Side-chain replacements in a nanobody against a phage immunity repressor

The target is a phage immunity repressor protein from Enterobacterales.

Target sequence, possibly a single domain: MATTLTPSHPQFVFVFAAVRRADRKPRICMLRTVASDEHAARLSLVRDYVLSFAGRLPVAEVRA

Starting nanobody, numbered sequentially rather than by an antibody scheme: EVQLLESGGGLVQAGDSLRLSCAASGRIGSISFMGWFRQAPGKEREFVAAILWSGGLTYYADSVKGRFTISRDNAKNTVYLQMNSLKPEDTAIYYCAALRSSIIELVRRPDEYDYWGQGTQVTVSS

Backbone model:
């Protein structure tokens, strides 16, 4: 078993245009989520939102 | 479930420093952000600082920026809030909180946090 001395998966901020499934009146909002890849990012959100991919940013460039 | 235990609060004088700790236990692998919030008497709970558990992102309220520093020790599953140059206006109950969501827009919103500590009193006298 290898010791995890180096990071194996860098993280990014994924940007989506999103509409919340529970809203009676659909409204587009922009969401930023931290994940290792787009698939992981979508999985964290797909239950609650309909998503359209809008971009990917390095973690170090993001302000809340 | 996640349990959060704050410590380090107390009574200090203006200009003093204080370090708060928040030890996390339980299902901590589900946590994306850890945050500190505070509530003064008669006021709503307000955001103080937050940190991405995996590292790289920190956020601060404007009122504490440059005086407070949030940090983490993942080996101890603990988050710290170093509070320098304390002012009477910083008097409040300070709460540690954990956010499962990785959505950045939720980090400053107390109603979105999933787990909360019991709070620790910080009192800054002049």
């Amino acid at each position: 078993m290898a010791t995890t001395l180096t990071p194996s998966h860098p993280q990014f901020v994924f940007v989506f245009a999103a509409v919340r499934r529970a809203d009676r009146k659909p409204r587009i909002c922009m969401l930023r989520t931290v994940a290792s890849d787009e698939h992981a990012a979508r999985l964290s959100l797909v239950r609650d939102y309909v998503l359209s991919f809008a971009g990917r940013l390095p973690v170090a460039e993001v302000r809340a | 479930e996640v349990q959060l235990l704050e410590s380090g609060g107390g009574l200090v004088q203006a200009g003093d420093s204080l370090r708060l700790s928040c030890a996390a236990s339980g299902r901590i692998g589900s946590i994306s952000f850890m945050g500190w919030f505070r509530q003064a008497p008669g006021k709503e709970r307000e955001f103080v600082a937050a940190i991405l558990w995996s590292g790289g992102l920190t956020y601060y309220a404007d009122s504490v920026k440059g005086r407070f520093t949030i940090s983490r020790d993942n080996a101890k599953n603990t988050v710290y809030l170093q509070m320098n140059s304390l002012k009477p206006e910083d008097t409040a109950i300070y709460y540690c909180a954990a956010l499962r969501s990785s959505i950045i827009e939720l980090v400053r919103r107390p109603d979105e946090y999933d787990y909360w500590g019991q709070g620790t009193q910080v009192t800054v006298s002049s």

All structures and binding effects here are computed, not measured, and may be mistaken.

The first mutant carries I104->Q in CDR3. Binder I104 rests against target V13, R32 and V34, and its backbone hydrogen-bonds to that of R32. The predicted effect on binding is a large reduction from the starting design, which remains the baseline. The mutant has no reliable placement on the target, perhaps because a polar amide is a poor partner for the valines.

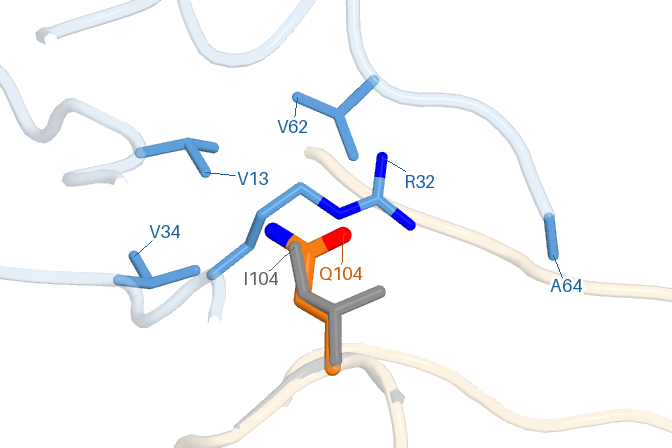
Binder I104->Q, with the old side chain gray, the new one orange, and target V13, R32, V34, V62 and A64 blue. These views use one predicted model apiece and draw its polar contacts as dashes; the discussion ignores those that don't recur across predictions.

Next come M34->L in CDR1 and R100->K in CDR3. Neither binder residue touches the target consistently. With these replacements, the baseline is expected to be matched as a binder, and it stays unchanged. The new residues also make no lasting contact, which probably explains the indifference.

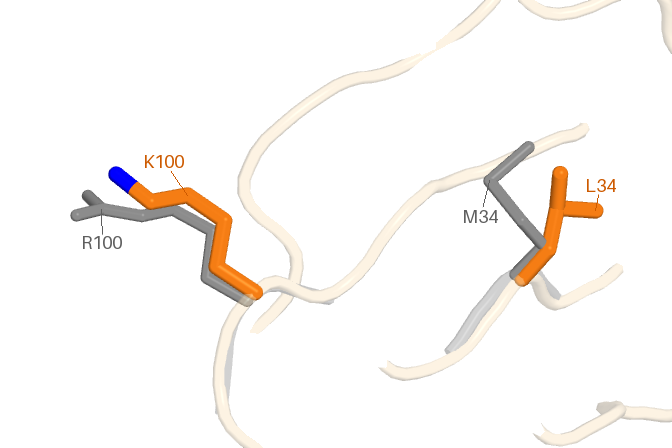
Binder M34->L and R100->K, with no target residue near enough to draw.

G56->L adds a side chain to a CDR2 glycine that only grazes target V59. Predicted affinity stays about level with the baseline, and the replacement is not kept. The leucine settles against V59, but binder S102 loses its packing and a hydrogen bond at target V34, so gain and loss may cancel.

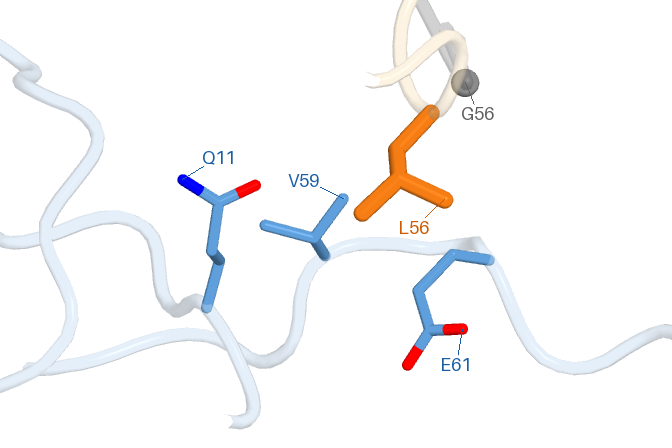
Binder G56->L beside target Q11, V59 and E61.

Y59->F in CDR2 is paired with S102->H in CDR3. Binder Y59 lies against target A64, while S102 hydrogen-bonds to target T33 and V34 and packs against the latter. In the model the pair does essentially nothing to binding, so the baseline stands. The pose shifts, F59 still meets A64, and H102 keeps the backbone bonds and packing without serine's side-chain bonds. Those seem dispensable in this combination.

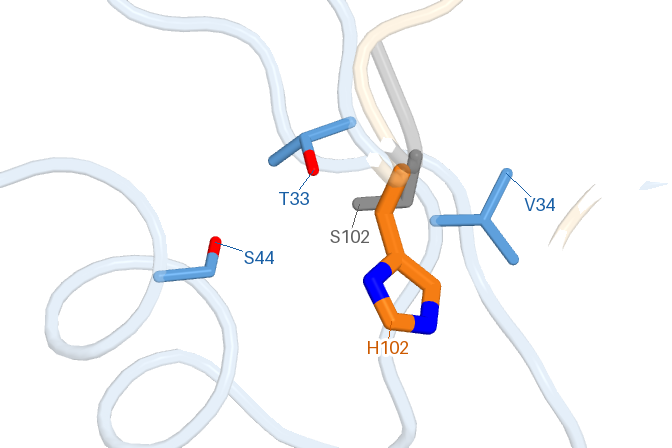
Binder S102->H near target T33, V34 and S44.

G55->V in CDR2 comes with L106->Q in CDR3. Binder G55 brushes target V59, and L106 has no regular partner. The mutant is predicted to outperform the baseline, and both replacements carry forward. V55 packs against target Q11 and V34, while Q106 just reaches target R20 and Y49. In a shifted pose, binder I31, M34 and W53 meet target M1, and S102 loses its hold on V34. Valine may fill space that glycine leaves empty, but the two contributions cannot be separated.

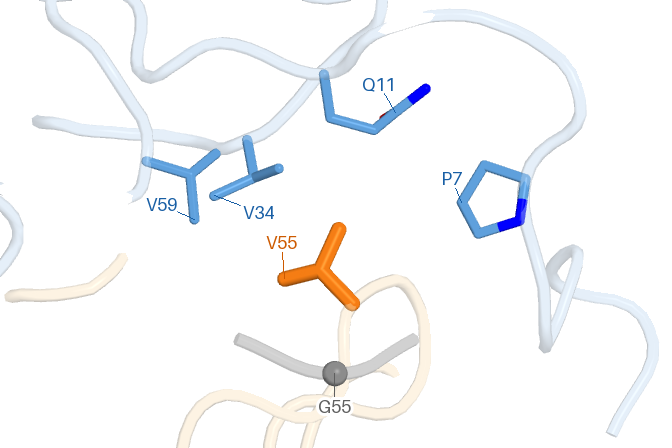
Binder G55->V among target P7, Q11, V34 and V59.

The next mutant combines I28->L in CDR1 with I103->E in CDR3. Binder I28 touches target M1, and I103 sits against target L31, L45 and Y49. Computed affinity sinks far below the baseline, and the pair is dropped. No dependable pose emerges. A charge on that hydrophobic patch is the likely cause, though I28->L may contribute.

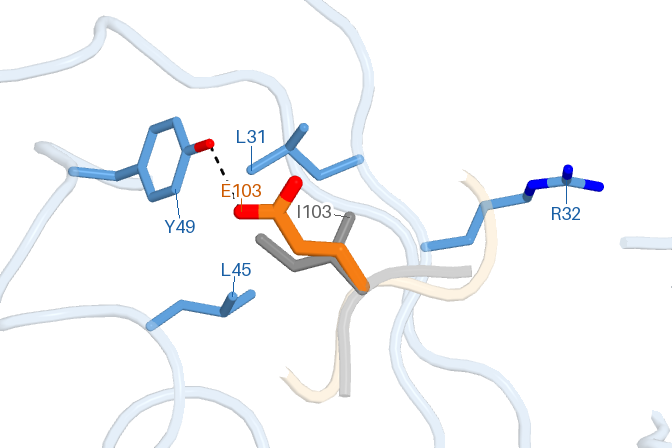
Binder I103->E with target L31, R32, L45 and Y49.

I103->M alone changes the same binder residue, with its contacts to target L31, L45 and Y49. Its modelled effect is to reduce binding sharply, so isoleucine stays. Again the complex cannot be placed with confidence. Hydrophobicity alone seems insufficient, and the patch may prefer isoleucine's compact, beta-branched shape to a flexible chain.

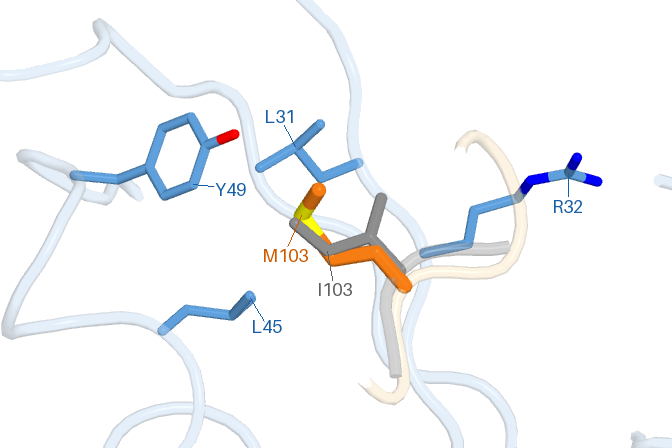
Binder I103->M with target L31, R32, L45 and Y49.

I104->W enlarges a binder residue that now lies against target R32, V62 and A64 and bonds to the R32 backbone. With tryptophan in place, the baseline is expected to be much the better binder, and it is retained. W104 keeps the backbone bond and contacts target V13, R32, V34 and V62. The pose moves, however, and binder I31, M34 and W53 leave target M1 as N74 bonds to target T6. The ring may fit only by displacing the rest of the nanobody.

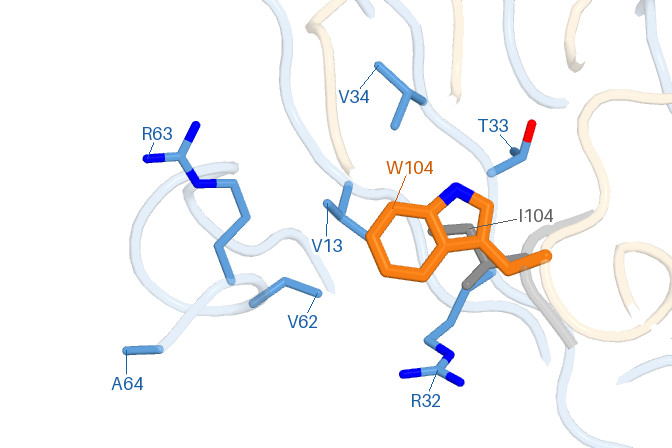
Binder I104->W amid target residues including V13, R32, V34 and V62.

V55->F puts an aromatic ring where the binder's valine meets target Q11 and V34. Predicted affinity falls below the baseline, so valine is kept. F55 lies on target V59 instead. CDR3 regains contacts with target V13 and V34, but binder I31, M34 and W53 lose target M1. The ring is probably too large for the space valine occupies.

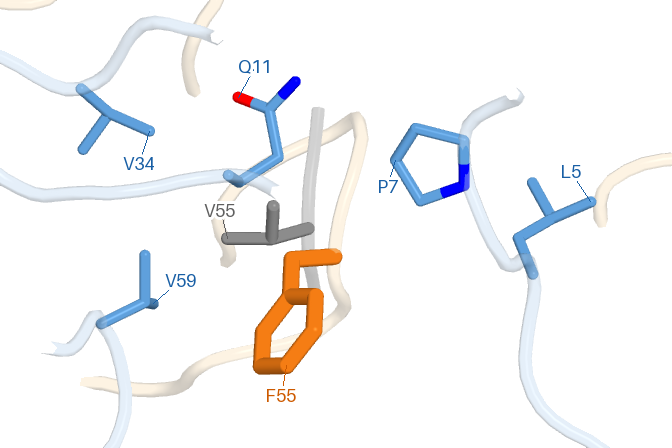
Binder V55->F near target L5, P7, Q11, V34 and V59.

L52->V in CDR2 is combined with E105->I in CDR3. Binder L52 leans on target V34. E105 packs against target L31 and R32, forming a salt bridge with R32 and a hydrogen bond to its backbone. Together the replacements greatly reduce predicted binding, and neither is kept. The model finds no trustworthy pose. Isoleucine cannot supply glutamate's polar interactions and valine has less reach than leucine, so either could be responsible.

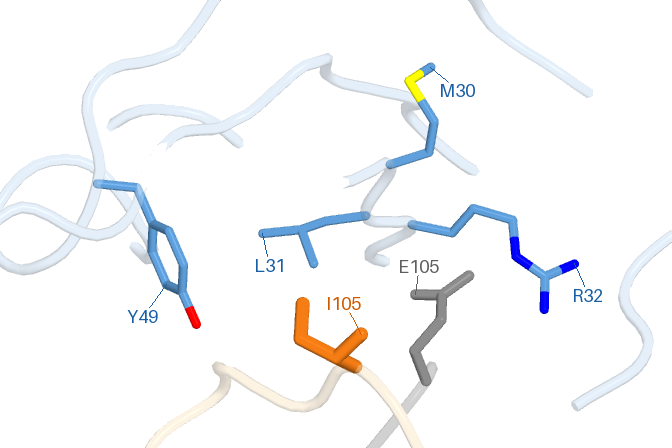
Binder E105->I laid onto the baseline pose, with target M30, L31, R32 and Y49.

I31->T places a smaller, polar residue at a CDR1 position that contacts target M1. The mutant is expected to outperform the baseline and takes its place. T31 only skims target L5. Elsewhere, binder S54 meets target P7, N74 bonds to target T6, and S102 bonds to the target V34 backbone. Binder M34 and W53 leave M1, and binder K65 is no longer near the like charge of target R63. The benefit therefore looks indirect.

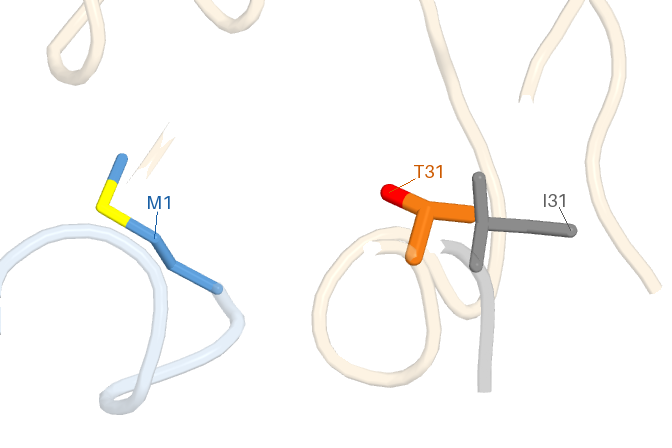
Binder I31->T beside target M1.

I104->Q returns on this baseline, where the isoleucine packs against target R32 and bonds to its backbone. Modelled affinity drops far below the baseline, and I104 stays. Glutamine preserves both interactions, although the pose shifts. The contacts do not explain so large a loss.

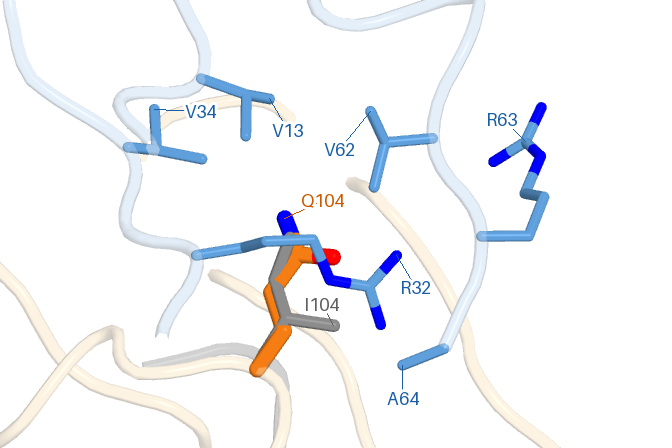
Binder I104->Q with target V13, R32, V34, V62, R63 and A64.

S102->Y replaces the binder serine that hydrogen-bonds to target T33 and the V34 backbone. The computed effect is a large reduction in binding, so serine remains. Y102 keeps only its backbone bond to T33, and binder N74 loses target T6. Since the earlier histidine mutant tolerates losing the serine hydroxyl, tyrosine's greater bulk or the changed baseline may matter more than those bonds.

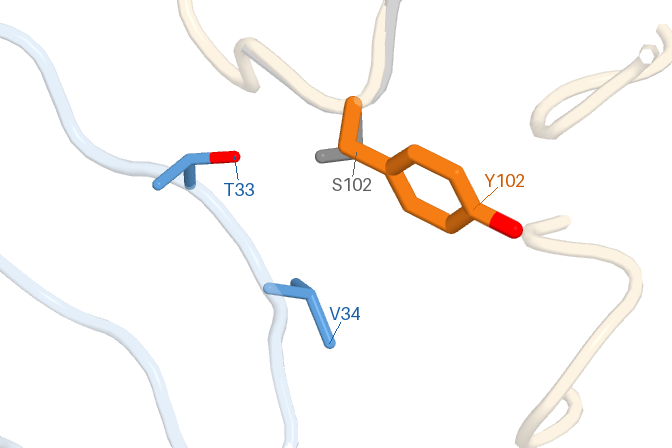
Binder S102->Y next to target T33 and V34.

R100->K is now made alone, at a binder position still without a consistent target contact. The mutant is predicted to match the baseline and is not adopted. Lysine keeps the positive charge and likewise finds no partner. A salt bridge appears between binder E112 and target R20, without evident benefit.

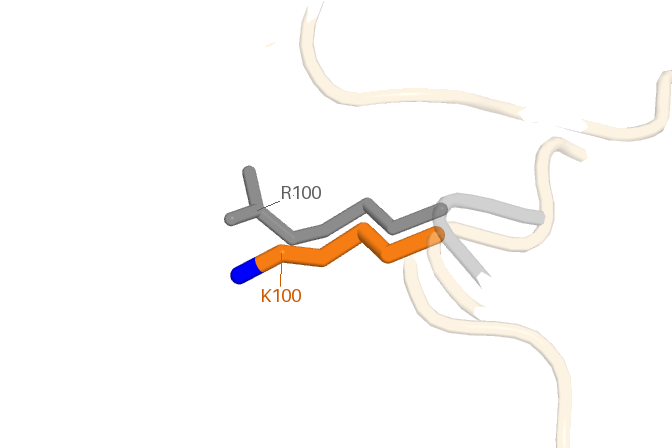
Binder R100->K, with no target residue close enough to show.

L57->N alters a CDR2 leucine resting on target V59. Expected affinity sinks below the baseline, and leucine is retained. Asparagine trades that packing for a hydrogen bond to the V59 backbone. Binder S102 and I104 gain contacts with target V34, while N74 leaves target L5. The new bond probably fails to repay the lost hydrophobic contact.

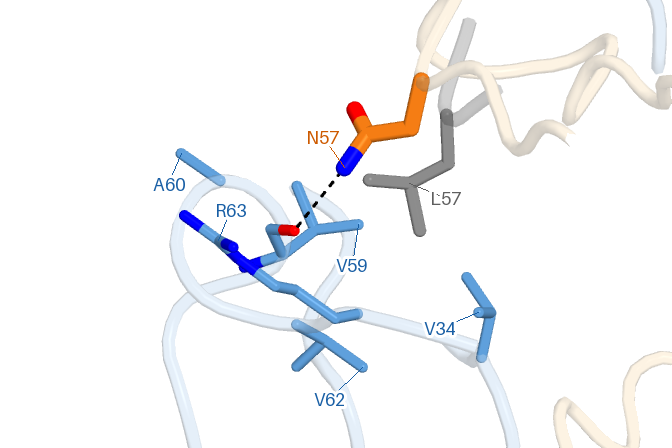
Binder L57->N near target V34, V59, A60, V62 and R63.

G56->R changes a CDR2 glycine that currently has no stable target contact. Its predicted effect is to improve binding, and the mutant becomes the baseline. The backbones of binder R56 and V55 hydrogen-bond to target R63, V55 meets target V34, and binder Y59 bonds to the target V62 backbone. Contacts of binder W53, S54 and N74 with target L5 or P7 disappear. Arginine may act through loop conformation, since its new bond uses the backbone. Leucine's neutral result on an earlier baseline suggests that merely replacing glycine is not enough.

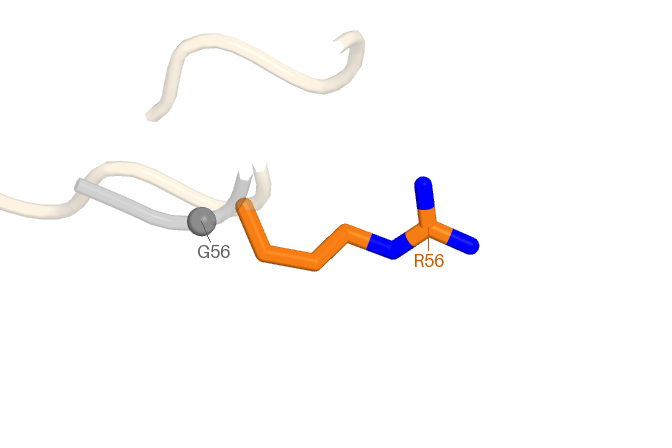
Binder G56->R, with no target residue within drawing range.

L52->G removes the binder side chain that leans on target V34. Without it, the baseline is predicted to be by far the better binder, so L52 stays. Glycine makes no lasting contact and the pose shifts. Binder L57 slides from target V62 to V59, and V55 and R56 lose their bonds to target R63, although S102 gains backbone bonds. Leucine probably anchors CDR2, and glycine may also loosen the loop.

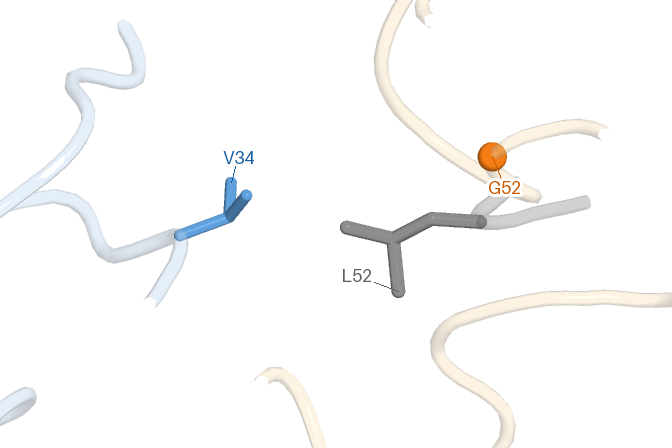
Binder L52->G beside target V34.

S102->N and I103->L change neighbours in CDR3. Binder S102 bonds to target T33 and the V34 backbone, and I103 covers target L31, L45 and Y49. Predicted affinity falls far below the baseline, and both are discarded. N102 keeps those bonds and reaches target S44, but L103 misses Y49. The pose shifts, and CDR2 loses its backbone bonds to target R63. Extra hydrogen bonding apparently cannot offset the altered fit, though neither replacement is isolated.

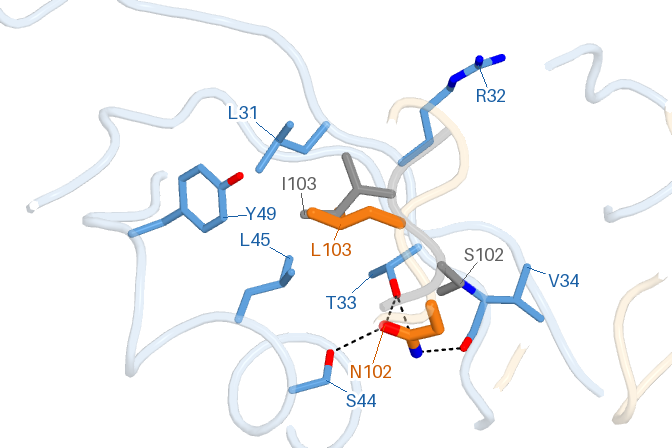
Binder I103->L and S102->N with target residues including L31, T33, V34, S44, L45 and Y49.

Y59->L is paired with I103->M. Binder Y59 bonds to the target V62 backbone and touches A64, while I103 contacts target L31, L45 and Y49. The pair reduces modelled binding, and the baseline holds. L59 keeps A64 without the hydrogen bond, and M103 keeps only L31. In a shifted pose, the binder gains contacts at target L5 and P7 but loses its backbone bonds to R63. Either replacement could account for the decline, and the contacts do not show why it is milder than with I103->M alone on an earlier baseline.

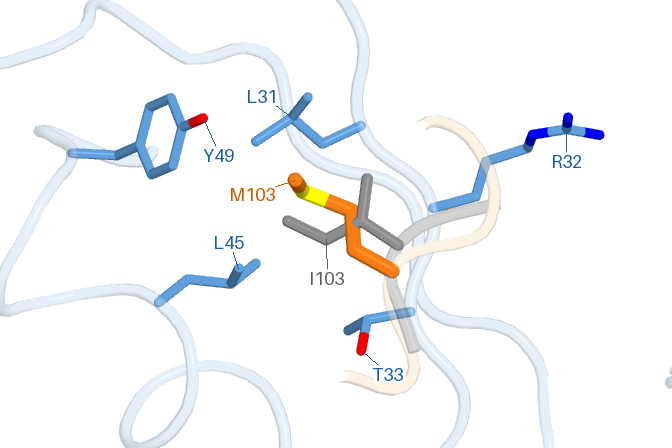
Binder I103->M near target L31, R32, T33, L45 and Y49.

The best design overall carries I31->T, G55->V, G56->R and L106->Q. It is predicted to bind far better than the start, with a confidently modelled interface.

Final sequence: EVQLLESGGGLVQAGDSLRLSCAASGRIGSTSFMGWFRQAPGKEREFVAAILWSVRLTYYADSVKGRFTISRDNAKNTVYLQMNSLKPEDTAIYYCAALRSSIIEQVRRPDEYDYWGQGTQVTVSS

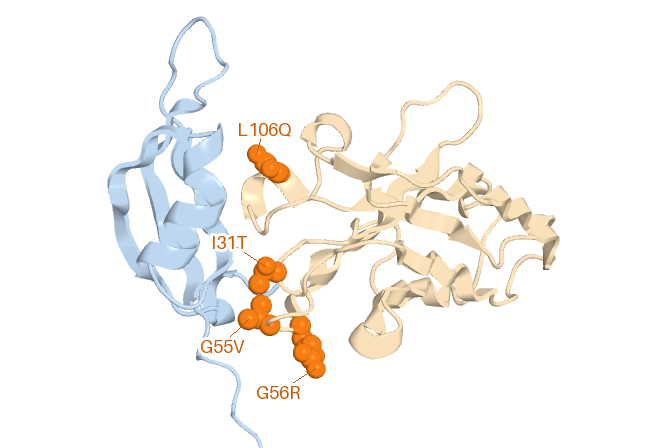
The whole final complex, with the target pale blue, the binder pale orange, and side chains that differ from the start as orange spheres.

The predictions favor a binder whose CDR3 follows target residues 31 to 34. That means a small hydrogen-bonding serine at binder position 102, isoleucine at 103 against target L31, L45 and Y49, and isoleucine at 104 with its backbone paired to target R32. Glutamate at 105 complements the charge of R32, although it is never replaced alone. In the final model, binder Q106 also bonds to target Y49 and binder E112 pairs with target R20, contacts whose separate value is unknown.

In CDR2, the predictions favor leucine at 52 against target V34, a compact valine at 55, and leucine at 57 against target V62 and R63. Arginine at 56 accompanies backbone bonding to R63, and tyrosine at 59 reaches the V62 backbone. In CDR1, threonine is preferred to isoleucine at 31, probably indirectly.

They disfavor aromatic bulk at binder positions 55 and 104, tyrosine at 102, polar amides at 57 and 104, and removal of the side chain at 52. Every mutant that replaces I103 is predicted to bind less well, even when the new residue is hydrophobic. Added contacts alone are a poor guide here, because they often come at the cost of others elsewhere in the interface.